Editing a minibinder against an ArsR family transcriptional regulator

The starting design is a helical minibinder of 81 residues, modelled against a largely helical surface of a bacterial ArsR family transcriptional regulator.

Target sequence: MYTGTTSKPVNTEKMQRAIFVLETLSDANSKQVLETIKGHRSTTFFELMIYTGINSEELEVLLDKLCDTGAIIQEEVGWHSRFSVDEKRLSALAACAKALARGARF

Starting binder sequence: SRRRRERRRARRLRRRFARALRRLAETLGPDDAALVQELIAEVRRARTEAGIYAPFLRFLDRHPGNPGLTAGVAIAMLEAL

Modelled complex:
């Protein structure tokens, strides 16, 4: 069993969260998906597959990640999901990524 | 309703961001801590998510020469989101 009541995992979790956001938003496919949703105001999963050419398994993972960051909103409309960009939250996330990148450079 | 959901999101974000900023301020020297305390006050007055993002974005723009401070504030926002 790992020793102590240590807060080491807590510091690691904050860093892992920051890395997750940066990696997700920097990913080329994530950027393509974001721009596609933004350009159509909202899309379904099927529409995204057609517009981006990303296979369903990979697209599902990307959408889950983008939702987890808060960059996109998933809403249930009738019997299917629609995805839209949370423009204000995405702007805040992008500003965070820029600030973190600048700080890492020294 | 949509309005009610939005108010709940704003209250949650406000609470979480202010808490993370307070923890950050405890680790800073007095000049930087004072800047963060001013940001906390602005965040606490916000009634919408936009009202939280605006002071946050302004803070990042106003302190480009202090990347350690702005990175710390960005981490606080990520923690809150």
């Amino acid at each position: 069993m790992y020793t102590g009541t240590t807060s080491k995992p807590v510091n690691t979790e904050k860093m892992q969260r920051a890395i997750f956001v940066l990696e997700t938003l920097s990913d080329a496919n994530s950027k393509q998906v974001l721009e596609t949703i933004k350009g159509h105001r909202s899309t379904t999963f099927f529409e995204l597959m057609i517009y981006t050419g990303i296979n369903s398994e990979e697209l599902e993972v990307l959408l889950d990640k983008l939702c987890d960051t808060g960059a996109i909103i998933q809403e249930e409309v009738g019997w299917h999901s629609r995805f839209s960009v949370d423009e204000k939250r995405l702007s805040a996330l992008a500003a965070c990524a820029k600030a973190l990148a600048r700080g890492a450079r020294f | 309703s949509r309005r009610r959901r939005e108010r709940r999101r704003a209250r949650r974000l406000r609470r979480r961001f202010a808490r993370a900023l307070r923890r950050l301020a405890e680790t800073l020297g007095p000049d930087d801590a004072a800047l963060v305390q001013e940001l906390i006050a602005e965040v606490r007055r916000a009634r919408t998510e936009a009202g939280i993002y605006a002071p946050f974005l302004r803070f990042l723009d106003r302190h480009p020469g202090n990347p350690g401070l702005t990175a710390g504030v960005a981490i606080a926002m990520l923690e809150a989101l």

Binder helices 3 and 4 supply most of the interface. F56, L60, A74, I75, M77 and L78 cover a nonpolar patch formed by target A18, V21, A95, C96, A99 and L100. Beside it, binder A50 and Y53 lie against target K88, and the terminal L81 meets target R89 and L93. Charged residues line the rim, where binder R9, E49 and E79 form salt bridges with target D86, R89 and K14, respectively.

All structures and effects described here come from computation, and none has been measured in an experiment. Each trial edits the best design so far, called the incumbent, and is judged against it. Edited positions always belong to the binder.

Trial 1. The edit is P to A at position 64, in a loop where the proline makes no lasting contact with the target. It is expected to help, and A64 joins the incumbent. The alanine only grazes target R102, so contacts explain little. Removing proline's backbone constraint may let the loop settle more comfortably.

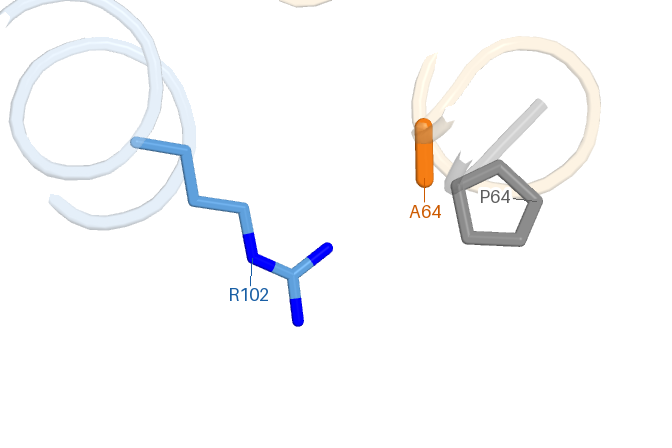
P to A at position 64 beside target R102, with the old side chain in gray, the new one in orange and the target in blue. Dashes in these pictures mark polar contacts in a single prediction; the text follows the consensus of the predictions, so the two can differ.

Trial 2. E to Y at position 79 replaces a helix 4 glutamate that rests against target K14 and forms a salt bridge with it. The expected effect is neutral, and the incumbent stays. The tyrosine lies against target E13 and K14, while binder R5 gains a salt bridge with target E75. These gains plausibly offset the lost charge pair.

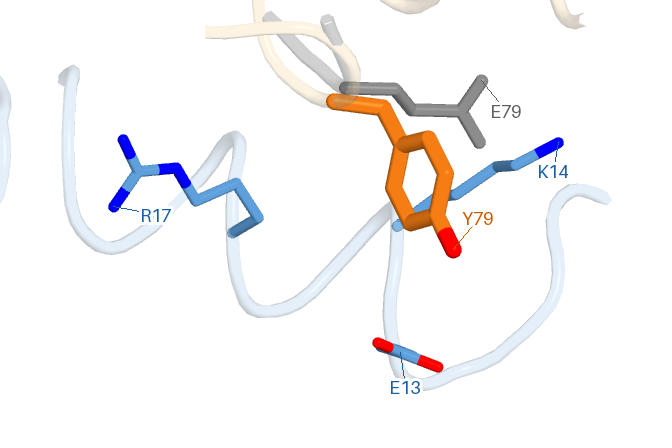
E to Y at position 79, with target E13, K14 and R17.

Trial 3. F to M at position 56 changes a helix 3 residue whose ring covers target A92 and C96. This is expected to hurt, so F56 is retained. Methionine keeps neither contact. Although both side chains are hydrophobic, a broad, rigid ring probably covers these small target residues better than a slender, flexible chain can.

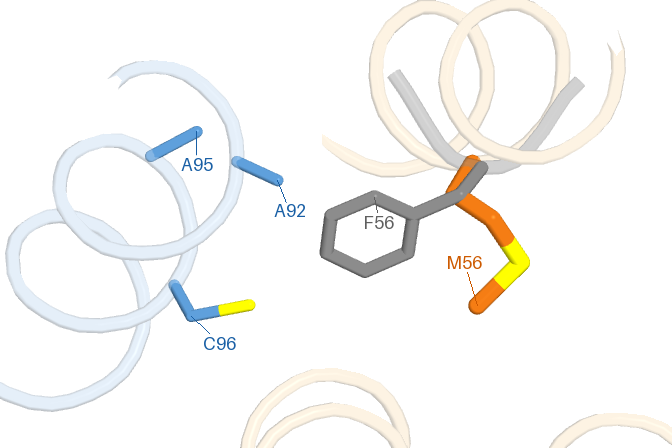
F to M at position 56, with target A92, A95 and C96.

Trial 4. Two edits come together, R to E at position 23 and A to E at position 64. The helix 1 arginine sits near the similarly charged target K14, and the loop alanine grazes target R102. The pair is expected to help, and both are carried forward. Each glutamate makes only light contact with the same neighbor. Relieving repulsion and placing negative charge near basic residues is a likely explanation, though neither edit can be credited separately.

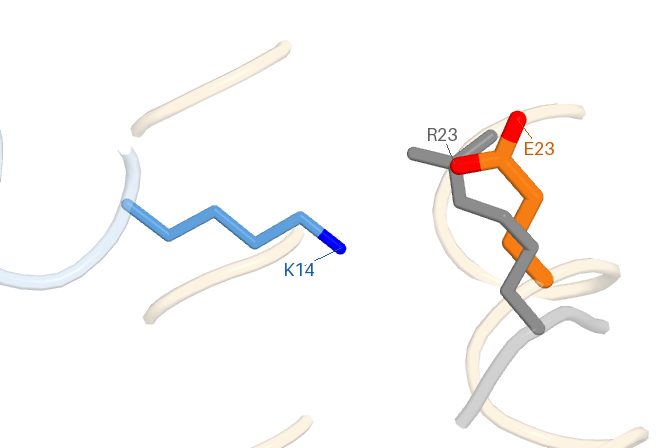
R to E at position 23, with target K14.

Trial 5. The edits are E to Y at position 23, which brushes target K14, and L to I at position 78, where helix 4 meets target A18, V21 and C96. Little change is expected, and neither is kept. Y23 still brushes K14. I78 preserves the leucine's contacts and adds target R17, while binder I75 loses its contact with K14. The patch appears to accept another branched hydrophobic residue of the same size.

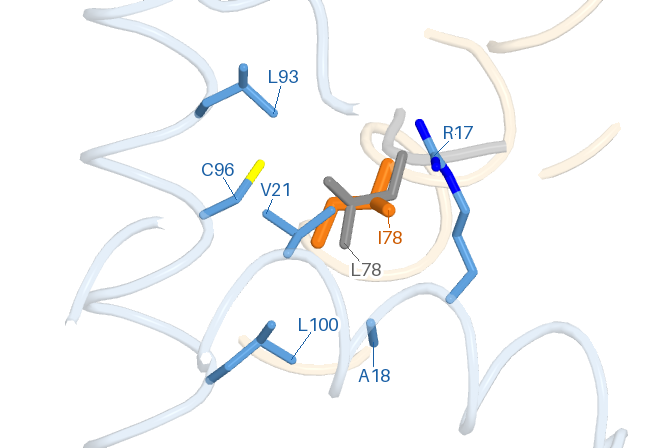
L to I at position 78, with target R17, A18, V21, L93, C96 and L100.

Trial 6. This trial combines L to M at position 60, T to Y at position 70 and L to D at position 78. L60 rests on target A95 and A99, T70 skims A99, and L78 covers A18, V21 and C96. The combination is expected to hurt and is dropped. The binder shifts, losing the salt bridges from R9 and E49, although its E64 gains one with target K98. M60 makes only faint contact, Y70 leans on target A99 and R102, and D78 pairs with target K14 and touches L100. Trading leucine for a charge at a nonpolar patch is a plausible cause, but it is not isolated.

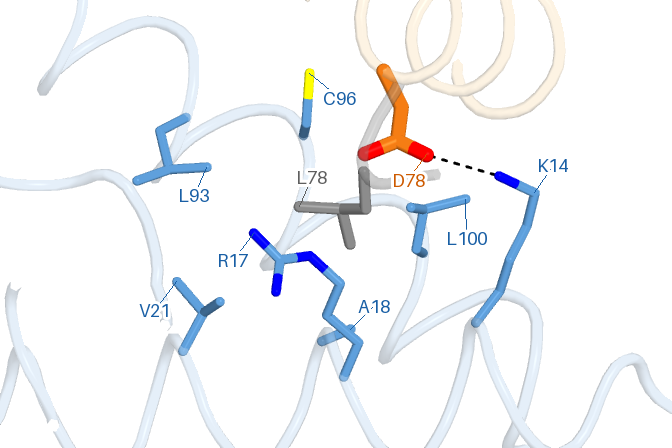
L to D at position 78, with target residues including K14, A18, V21, C96 and L100.

Trial 7. E to K at position 49 accompanies L to V at position 81. E49, in helix 3, forms a salt bridge with target R89 while lying near the acidic D86, and L81 contacts target R89 and L93. Together they are expected to hurt badly, and the incumbent stands. The binder can no longer be placed reliably, so its new contacts are unknown. A lysine facing R89 and a shorter terminal side chain could each unsettle this end of the interface.

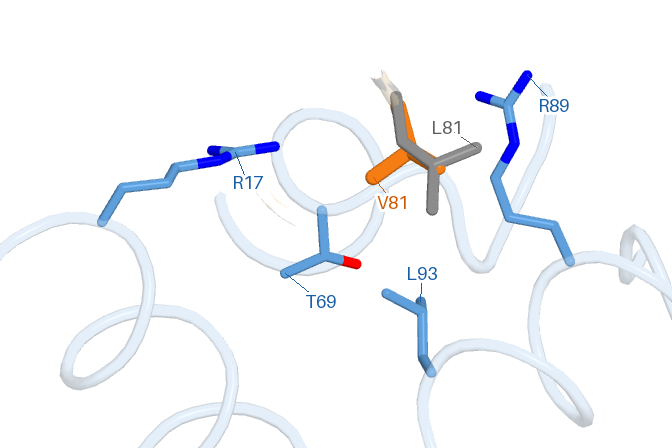
L to V at position 81, with target R17, T69, R89 and L93.

Trial 8. The edits are R to K at position 9 and L to F at position 81. R9 reaches from helix 1 to pair with target D86, close to target R89, and L81 lies against R89 and L93. These edits are expected to hurt and are discarded. F81 keeps the leucine's partners, but K9 has no persistent contact. Binder E49 and Y53 lose their polar links to R89, and L60 loses target A99. Lysine may lack the reach and hydrogen bonding geometry of arginine, or the larger ring may disturb R89.

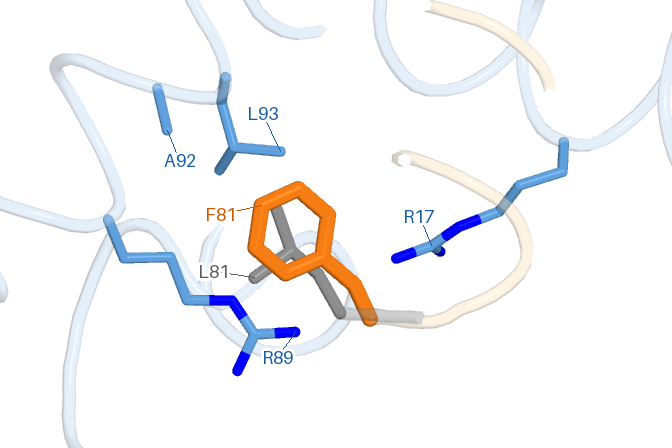
L to F at position 81, with target R17, R89, A92 and L93.

Trial 9. R to E at position 9 reverses the charge that pairs with target D86, and E to I at position 64 replaces a light contact with target R102. The pair is expected to hurt greatly, so the incumbent remains. I64 settles against R102, but E9 finds no stable partner, even with target R89 nearby. Losing the D86 salt bridge is a likely cost, consistent with trial 8, and removing the negative charge at position 64 may contribute.

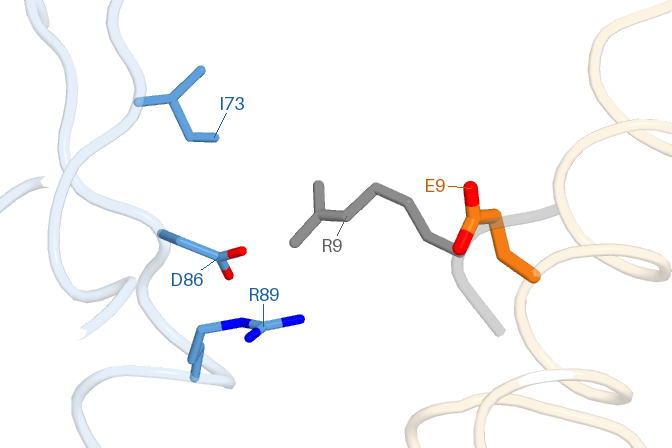
R to E at position 9, with target I73, D86 and R89.

Trial 10. The edits are T to D at position 27, L to Y at position 28 and G to T at position 68. T27 in helix 1 contacts target K8, the loop residue L28 grazes it, and G68 in helix 4 grazes target T6. No appreciable difference is expected, and none is adopted. D27 touches K8 lightly, while the other two make no regular contact. These contacts near the target's amino terminus seem to matter little.

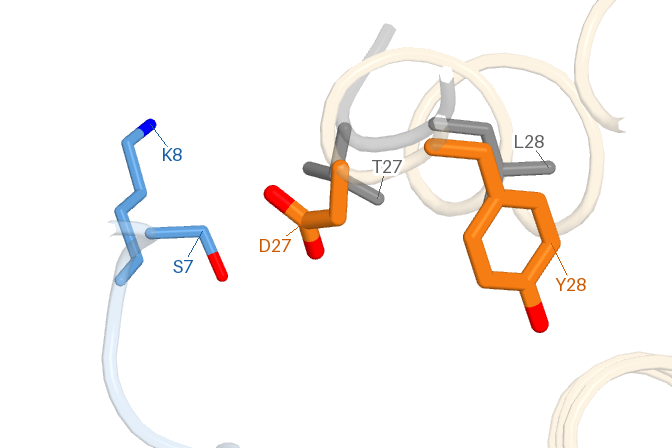
T to D at position 27 and L to Y at position 28, with target S7 and K8.

Trial 11. A to M at position 74 and I to D at position 75 alter neighbors in helix 4. The alanine fits against target C96 and L100, and the isoleucine against V10, K14 and L100. This change is expected to hurt severely and is rejected. No trustworthy bound arrangement emerges. Methionine may crowd a space suited to alanine, and aspartate would be costly to bury against nonpolar residues, but the two effects cannot be separated.

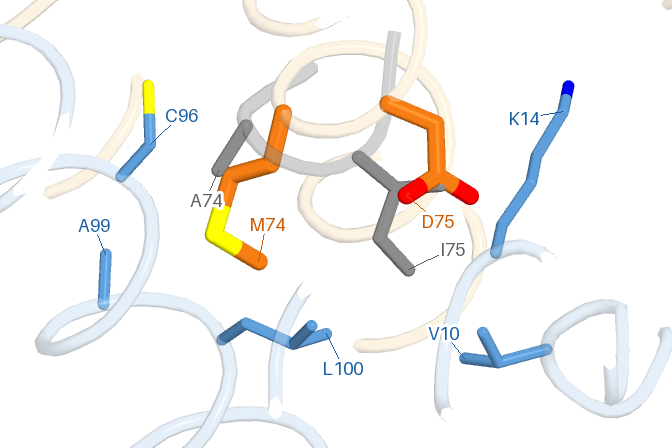
A to M at position 74 and I to D at position 75, with target V10, K14, C96, A99 and L100.

Trial 12. This trial makes F to M at position 56, L to F at position 60 and A to V at position 74. All three face one target helix, with F56 on A92 and C96, L60 on A95 and A99, and A74 on C96 and L100. The set is expected to hurt a great deal and is not kept. M56 disengages, F60 meets C96 and A99, and V74 keeps the alanine's partners. Binder I75 trades target L100 for M15, A50 leaves target K88, and Y53 loses its hydrogen bond to target R89. The penalty exceeds that in trial 3, suggesting that added bulk at 60 or 74 compounds the loss of the ring.

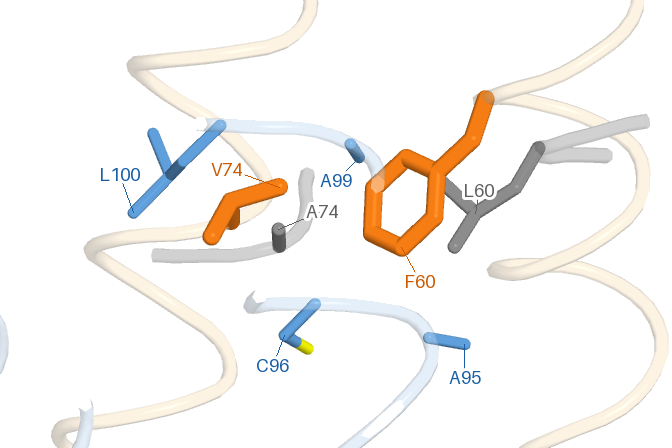
A to V at position 74 and L to F at position 60, with target A95, C96, A99 and L100.

Trial 13. F to M at position 56 is made alone on the present incumbent, where the ring still covers target A92 and C96. It is again expected to hurt, and F56 stays. Methionine holds no consistent contact, and binder L60 slips off target A99. The same result in two backgrounds supports a need for the ring's shape.

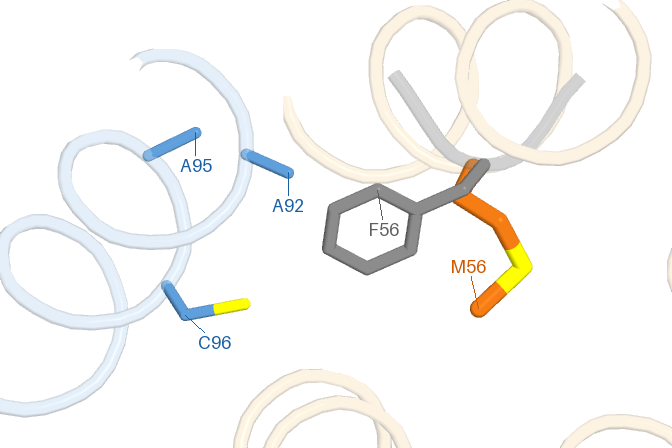
F to M at position 56, with target A92, A95 and C96.

Trial 14. G to A at position 51 and A to L at position 76 join F to M at position 56. Of the old residues, only F56 engages the target, at A92 and C96. The trio is expected to hurt, leaving the incumbent in place. The binder moves, with L76 meeting target V10 and K14, L24 and T27 reaching target P9, and L60 reaching C96. M56 is again out of contact, and the salt bridges from binder R9 and E79 disappear. The new packing apparently fails to repay these losses.

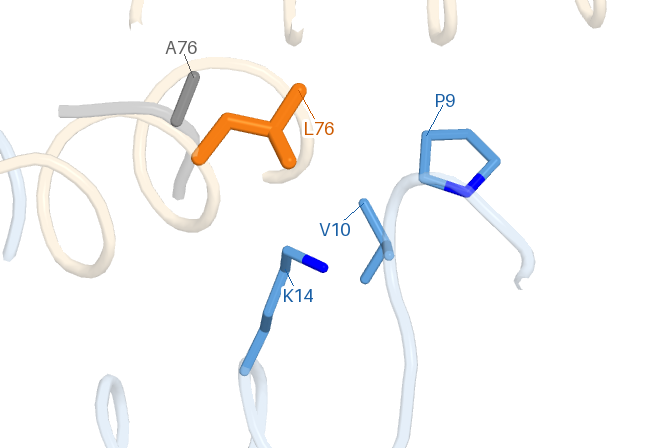
A to L at position 76, with target P9, V10 and K14.

Trial 15. L to A at position 28 and E to V at position 64 change loop residues that skim target K8 and R102, respectively. They are expected neither to help nor to hurt, and are left behind. A28 loses contact and V64 rests against R102, while binder A50 leaves target K88 and Y53 loses its hydrogen bond to target R89. This apparent tolerance of a branched hydrophobic residue at 64 points toward position 9 as the main liability in trial 9.

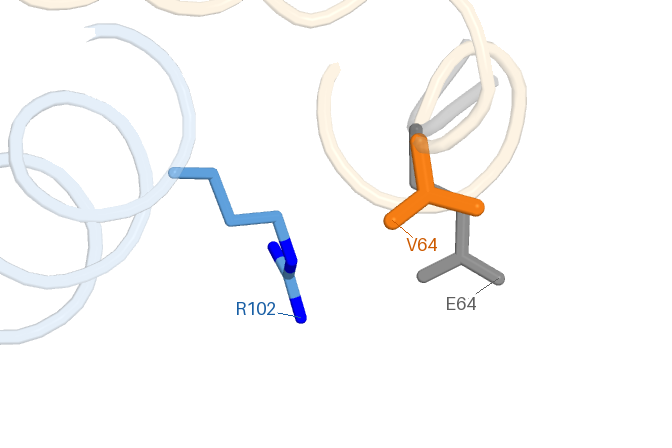
E to V at position 64, with target R102.

Trial 16. The edits are Y to I at position 53, L to I at position 57 and E to Y at position 79. In helix 3, Y53 lies against target K88, R89 and A92 and hydrogen bonds to R89, while L57 brushes target A95. E79 pairs with target K14. The combination is expected to help and becomes the incumbent. I53 keeps K88 and A92, I57 grazes target S91 and A95, and Y79 lies against target E13 and K14, hydrogen bonding to E13. Binder R5 pairs with target E75, and target R89 gains packing from binder R9 and a backbone hydrogen bond with L81. A smaller residue at 53 may give R89 room to settle. Y79 alone is neutral in the earlier background of trial 2, so the benefit may come from the helix 3 edits or from the combination.

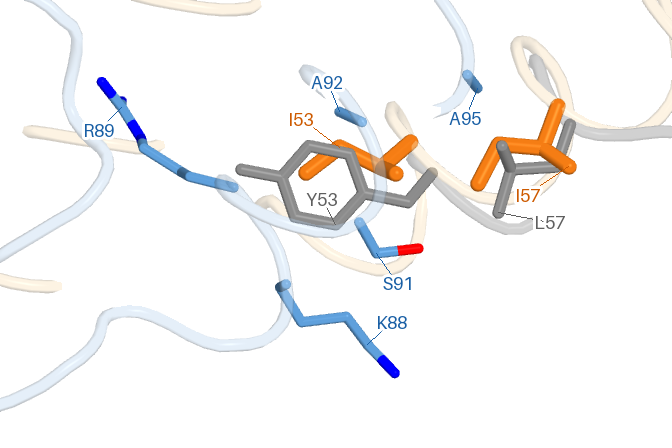
Y to I at position 53 and L to I at position 57, with target K88, R89, S91, A92 and A95.

The design from trial 16 is the best overall. It differs from the start by carrying E23, I53, I57, E64 and Y79. It is predicted to be far better than the starting design, and its interface is modelled with confidence.

Final binder sequence: SRRRRERRRARRLRRRFARALRELAETLGPDDAALVQELIAEVRRARTEAGIIAPFIRFLDRHEGNPGLTAGVAIAMLYAL

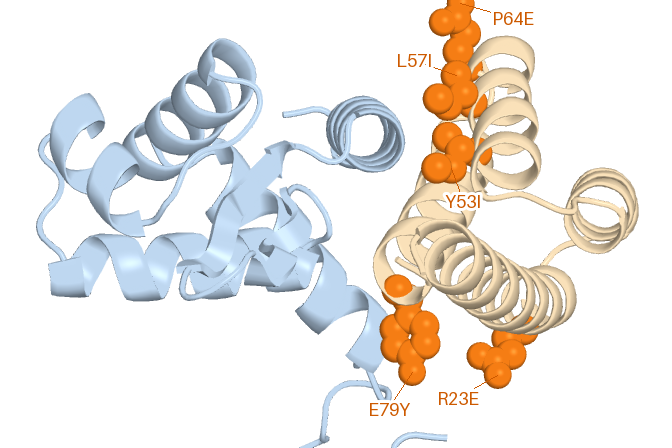
The final complex, with the target in pale blue, the binder in pale orange and side chains that differ from the start as orange spheres.

Against this target, the predictions favor a closely fitted hydrophobic center around target C96. On the binder, that means an aromatic ring at 56, a small residue at 74, and nonpolar side chains such as L60, I75, M77 and leucine or isoleucine at 78, flanked by I53 and L81. The evidence is firmest for F56, since the other preferences rest on combined edits or on contacts alone.

At the rim, the predictions favor binder R9 opposite target D86 and binder E49 opposite target R89. The best design also surrounds target K14 with Y79 and with E23, which now forms a salt bridge to it. Loop position 64 appears to accept several replacements for proline. The changes to avoid are methionine at 56 and, on the evidence of combined edits, acidic residues at 75 or 78, extra bulk at 60 or 74, replacement of R9 or L81, and charge reversal at 49.